User: The target is a bacterial polymerase nucleotidyl transferase domain-containing protein.

Target sequence: MQPLFGLRTEELDIIRGILETAGPELERVAVFGSRAQGNYRPNSDLDLVLYGPLDEKSADRLWTLFQESPLPFSVDVKRYSAIVYLPLRQHIDQVAKPLFVHSAEGWVAEHDPDAAGAYHD

Starting minibinder: MSKEAKKLMKILKKKLKRKGYKFDEKLLFEAVEKVIESKEGSIDQKADFIVLVLEYYEIDEFSEDVKEEVIEFLKNQ

Predicted starting complex, target first:
Amino acid sequence: MQPLFGLRTEELDIIRGILETAGPELERVAVFGSRAQGNYRPNSDLDLVLYGPLDEKSADRLWTLFQESPLPFSVDVKRYSAIVYLPLRQHIDQVAKPLFVHSAEGWVAEHDPDAAGAYHD
Amino acid sequence: MSKEAKKLMKILKKKLKRKGYKFDEKLLFEAVEKVIESKEGSIDQKADFIVLVLEYYEIDEFSEDVKEEVIEFLKNQ
């Protein structure tokens, strides 16, 4: 079984558990950076972009939970709504790949890492 | 080509080559040009853009040093 973005099943479970602490304002999460581009090692940083009307305090809480977690790599989180510099936003739109979407059944993994345009089209 | 874009590019190439990192010079220069020529955007997000373009080449442990260099350059232009 191929690991999603180089993440082990145990690591995905940790990430999901942290995301479950967020309210409904967090709607979906995507990966960007080296893991989204296929050029990563097991200890590469995990770069997450957070979609939805969540505020900075909520994103900061998630960041803190990631830092306190047993994940063997650093996790960075960015709120998509806070990205106003157009080249940065365009880069993220081009490279970001879906990781989790929030549904009535909870946080569900999205298993199409090549669907780079799924979130903005 | 902007004089400031050439200056920043020279600084970044020197840092990356000294650490032995490989990178696409054309891709990096295009990102540097956009950052120098942009009238919009915070210094922080411009620096993030440069670092994210470079992360394709696995500079993770060096990325904060690169980010700080770009921030310092932009503050002093």

All structures and binding outcomes here are computational estimates, and none has been measured.

What happens in the first step, with Q45Y in the binder's third helix?

Advisor: The modelled interface deteriorates sharply. Binder Q45 hydrogen-bonds to the backbone of target A82, V84 and Y85, whereas the tyrosine variant cannot be placed reliably. A bulky ring probably cannot reproduce the amide's bonds. The starting design stays as the parent.

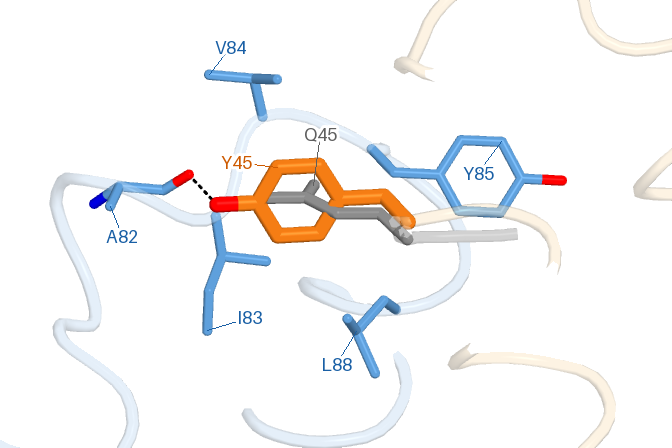
Q45Y near target A82, V84 and Y85, with the old side chain gray, the new one orange and target residues blue. Throughout, dashed lines are the polar contacts of just the one model drawn; the text follows the consensus of the predictions, so the two can differ.

User: What about K34V in helix 2?

Advisor: The modelled interaction is essentially unchanged. A backbone hydrogen bond with target Y85 gives way to contact with P87, apparently an even trade. The mutation is not kept.

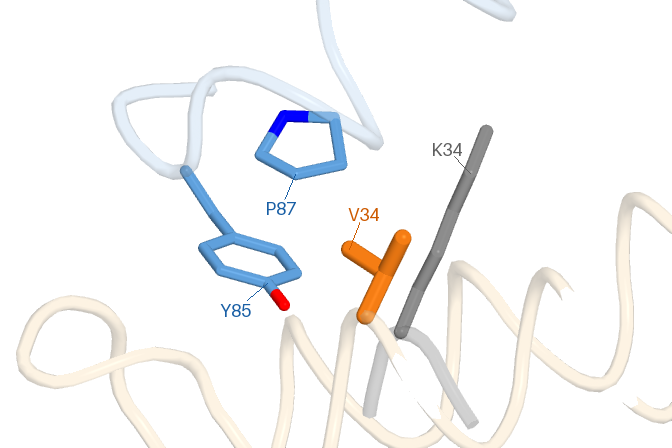
K34V beside target Y85 and P87.

User: And D48N and L52K in helix 3, with E55I in the following loop?

Advisor: The modelled interaction gets much weaker, leaving no dependable pose. In the parent, which stays, D48 forms a salt bridge with target K78, and L52 rests against target F32 and H91. Neutralizing the former and charging the latter may both hurt, but no mutation is isolated.

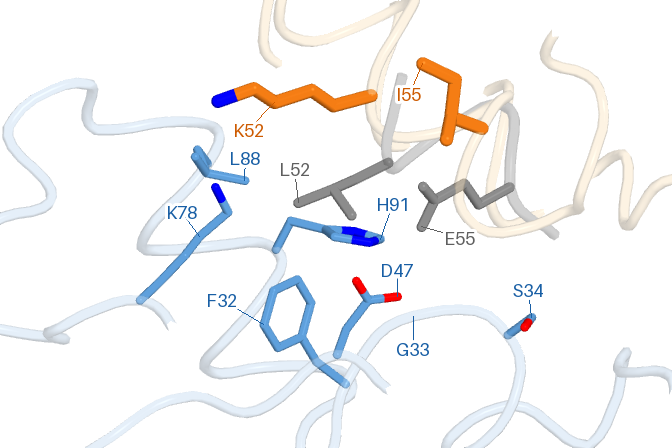
L52K and E55I with target F32, D47 and H91.

User: How do V35L in helix 2, S38Y in the next loop and F49L in helix 3 fare?

Advisor: Together they make the modelled interface deteriorate greatly, and are dropped. The original residues all touch target Y85, with binder F49 also reaching P87, L88 and H91. The variant has no convincing placement, perhaps because the pocket around that tyrosine is reshaped.

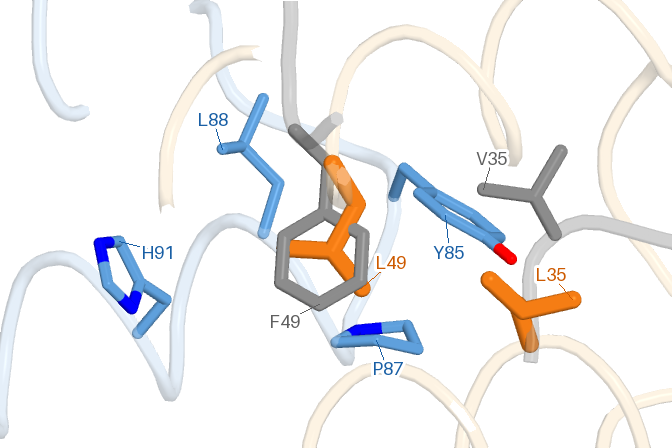
F49L and V35L near target Y85, P87, L88 and H91.

User: What does S38L do alone?

Advisor: The modelled interaction again becomes far weaker, so the parent stays. Binder S38 hydrogen-bonds to target Y85. Leucine is larger and lacks the hydroxyl, either of which could explain why no reliable pose emerges.

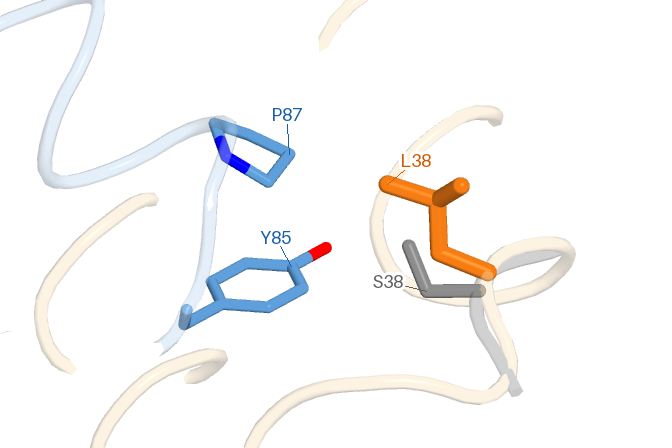
S38L laid onto the parent's pose, beside target Y85 and P87.

User: And S63K in helix 4?

Advisor: The modelled interface improves. Serine has no lasting contact, while lysine forms salt bridges with target D45 and D47. Its length and positive charge seem to suit this acidic patch, and the variant becomes the parent.

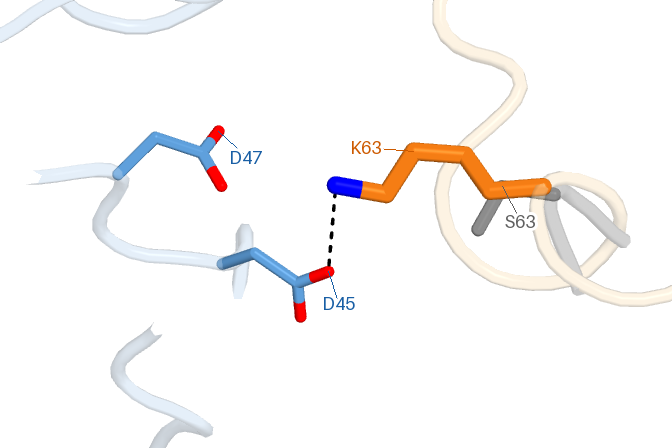
S63K with target D45 and D47.

User: What comes of S38V, D48V and F49V together?

Advisor: A large deterioration of the modelled interface, with no trustworthy pose. Valines cannot supply the hydroxyl that bonds to target Y85, the charge that pairs with K78, or the ring that covers P87 and L88. Any of these losses could matter, and the set is discarded.

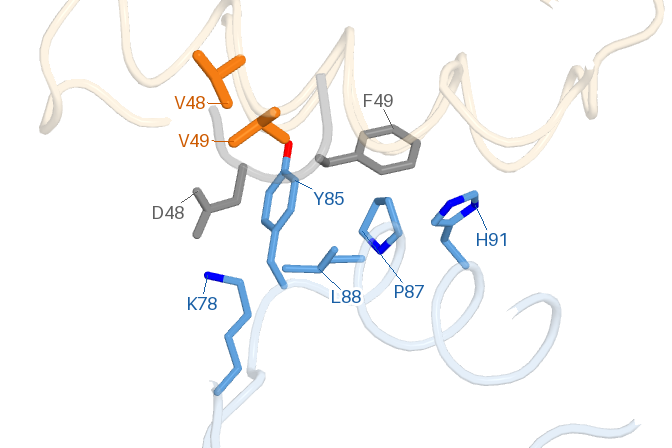
F49V and D48V near target K78, Y85, P87 and L88.

User: What about E55A, in the loop before helix 4?

Advisor: The modelled interaction gets stronger. Glutamate sits near the similarly charged target D47, while alanine nestles against target G33. Relief of repulsion is a likely reason. E55A joins S63K in the parent.

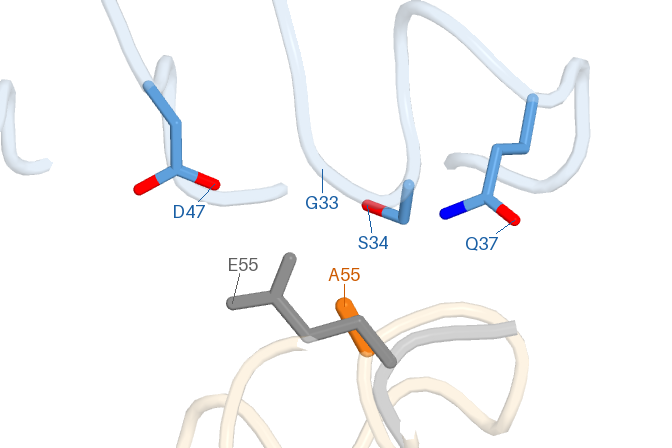
E55A beside target G33 and D47.

User: And E58G in helix 4?

Advisor: The modelled interface holds about level. The salt bridge to target R41 disappears, and contact with target N39 fades. Binder D60 loses its packing against target D45 but gains hydrogen bonds to target S34 and S44, which may compensate. The parent keeps E58.

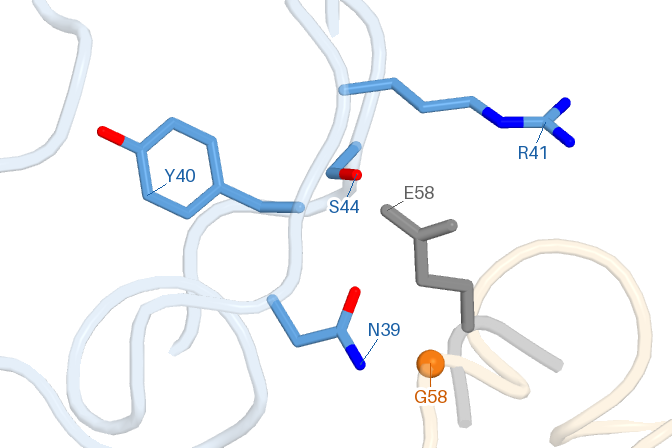
E58G with target N39, R41 and S44.

User: How does Q45M turn out?

Advisor: The modelled interaction weakens, so Q45 stays. Methionine lies against target I83, V84 and Y85 without glutamine's hydrogen bonds, and binder K34 loses its backbone bond with Y85. As with tyrosine, nonpolar bulk seems a poor substitute for the amide.

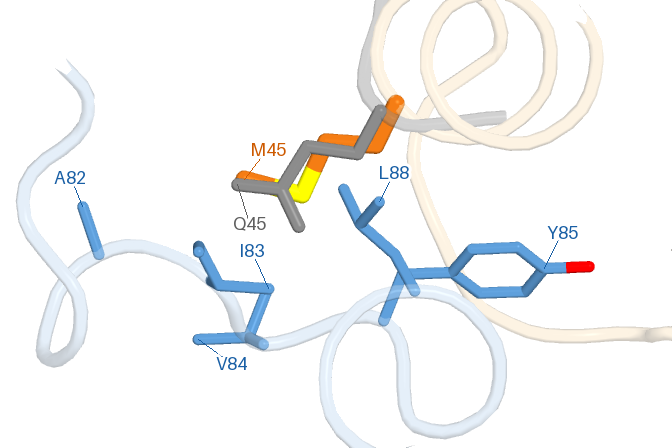
Q45M near target I83, V84 and Y85.

User: What does K63E do?

Advisor: It makes the modelled interface deteriorate steeply and is rejected. The salt bridges to target D45 and D47 give way to a negative charge near D45, and binder D60 loses its bond to that residue's backbone. This supports charge pairing as the source of lysine's benefit.

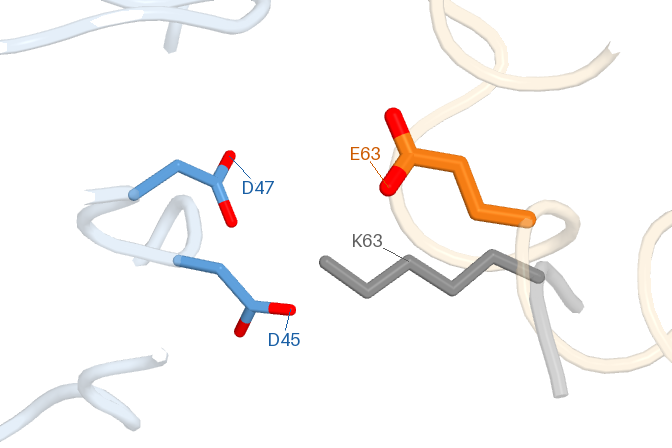
K63E with target D45 and D47.

User: And E58A?

Advisor: The modelled interaction gets weaker, and the parent stands. Like glycine, alanine gives up the salt bridge to target R41, so that loss alone cannot explain the result. Binder D60 gains a bond to target S34 but not S44 this time, a possible reason for the difference.

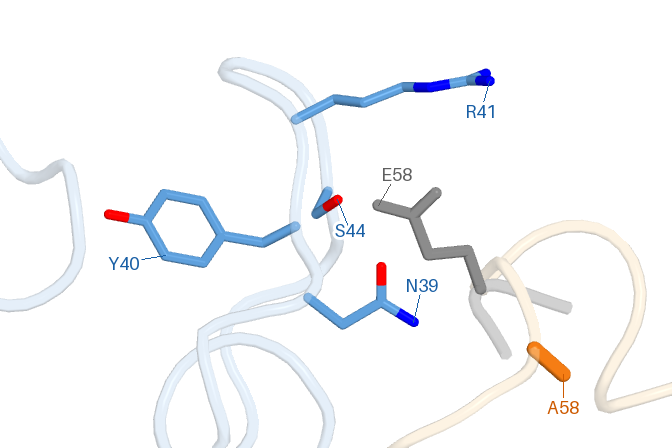
E58A with target N39, R41 and S44.

User: What about E40R, in the loop after helix 2?

Advisor: The modelled interface hardly changes. Either side chain only grazes target Y85, which probably makes its charge unimportant. The mutation is not carried forward.

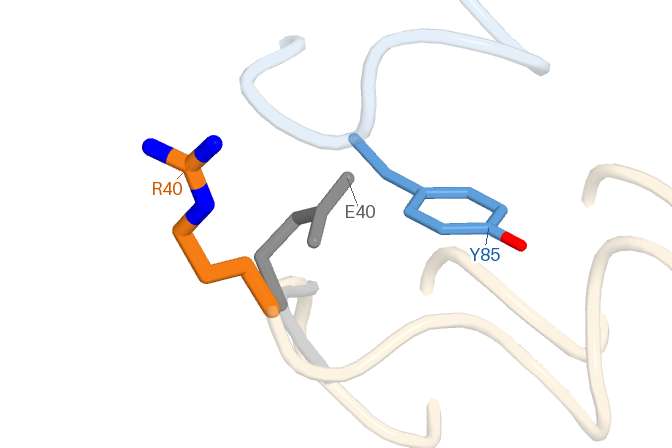
E40R beside target Y85.

User: How about a step combining F29I in helix 2, L52N in helix 3 and Y56S in the following loop?

Advisor: The modelled interface improves, making this the parent. Binder position 29 has no steady target contact before or after. N52 keeps leucine's contact with target F32, gives up L88 and I92, and makes a backbone hydrogen bond with H91. S56 loses tyrosine's packing against target Q37 and its backbone bond with N39.

Meanwhile, binder Y57 gains a backbone-to-backbone bond with target N39, contact with Y40 and a hydrogen bond to R41, while binder E58 loses its salt bridge. The smaller serine may let Y57 settle in, but no single mutation can be credited.

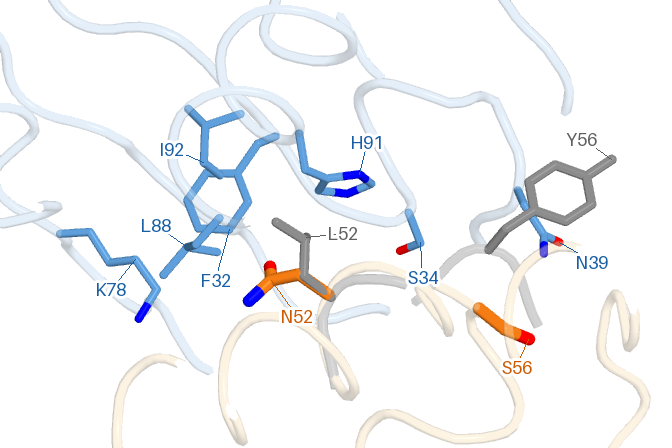
L52N and Y56S with target F32, S34, N39 and H91.

User: And D48E, with Y57G and K75E in helix 4?

Advisor: The modelled interaction weakens, so none is kept. Binder E48 still pairs with target K78, and position 75 has no stable contact either way. G57 trades tyrosine's contacts with target N39, Y40 and R41 for a backbone bond with S44. Binder A55 gains a backbone bond with target N39, while binder Q45 leaves target L88. Losing the tyrosine is a plausible cause, though it is not isolated.

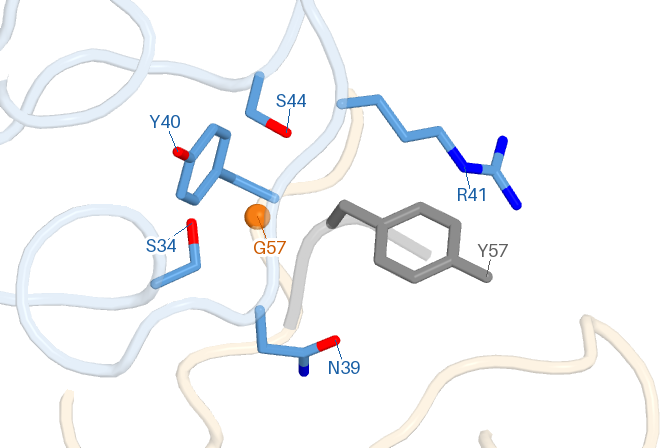
Y57G near target N39, Y40, R41 and S44.

User: What about K34V and Y57G with S42T, in the loop before helix 3?

Advisor: The modelled interface deteriorates severely, with no credible pose, and the parent is retained. There, K34 only brushes target Y85 and P87, and S42 has no steady contact. Suspicion falls on losing Y57, but the contacts do not explain why this set fares so much worse than the previous one.

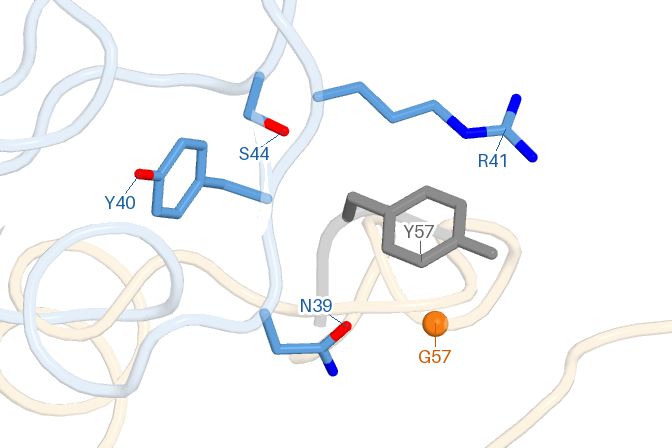
Y57G laid onto the parent's pose, near target N39, Y40 and R41.

User: Which design comes out best?

Advisor: The one carrying F29I, L52N, E55A, Y56S and S63K. Its modelled interaction is far stronger than the starting design's, and its interface is predicted with confidence.

Final sequence: MSKEAKKLMKILKKKLKRKGYKFDEKLLIEAVEKVIESKEGSIDQKADFIVNVLASYEIDEFKEDVKEEVIEFLKNQ

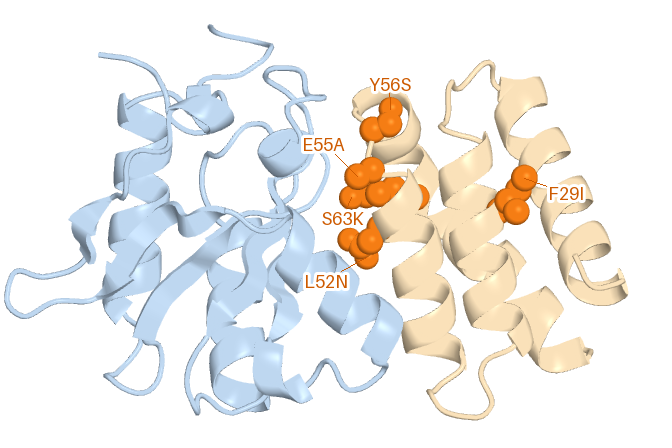
The final complex, with the target pale blue, the binder pale orange and side chains that differ from the start as orange spheres.

User: What does this target want from a binder?

Advisor: The predictions favor enclosing target Y85 with binder V35, K46, an aromatic F49, a small hydroxyl at 38 and a glutamine at 45 that bonds to the target backbone. They favor complementary charges too: an acid at binder 48 for target K78, and lysine at 63 for target D45 and D47, with a small neutral residue at binder 55. Binder N52 and S56 are supported only as part of a combination, in which Y57 engages target N39, Y40 and R41.

They argue against acids at binder 55 or 63 and against bulky or nonpolar replacements at 38 or 45. Removing F49 or Y57 also looks unfavorable, though that evidence comes only from combined mutations.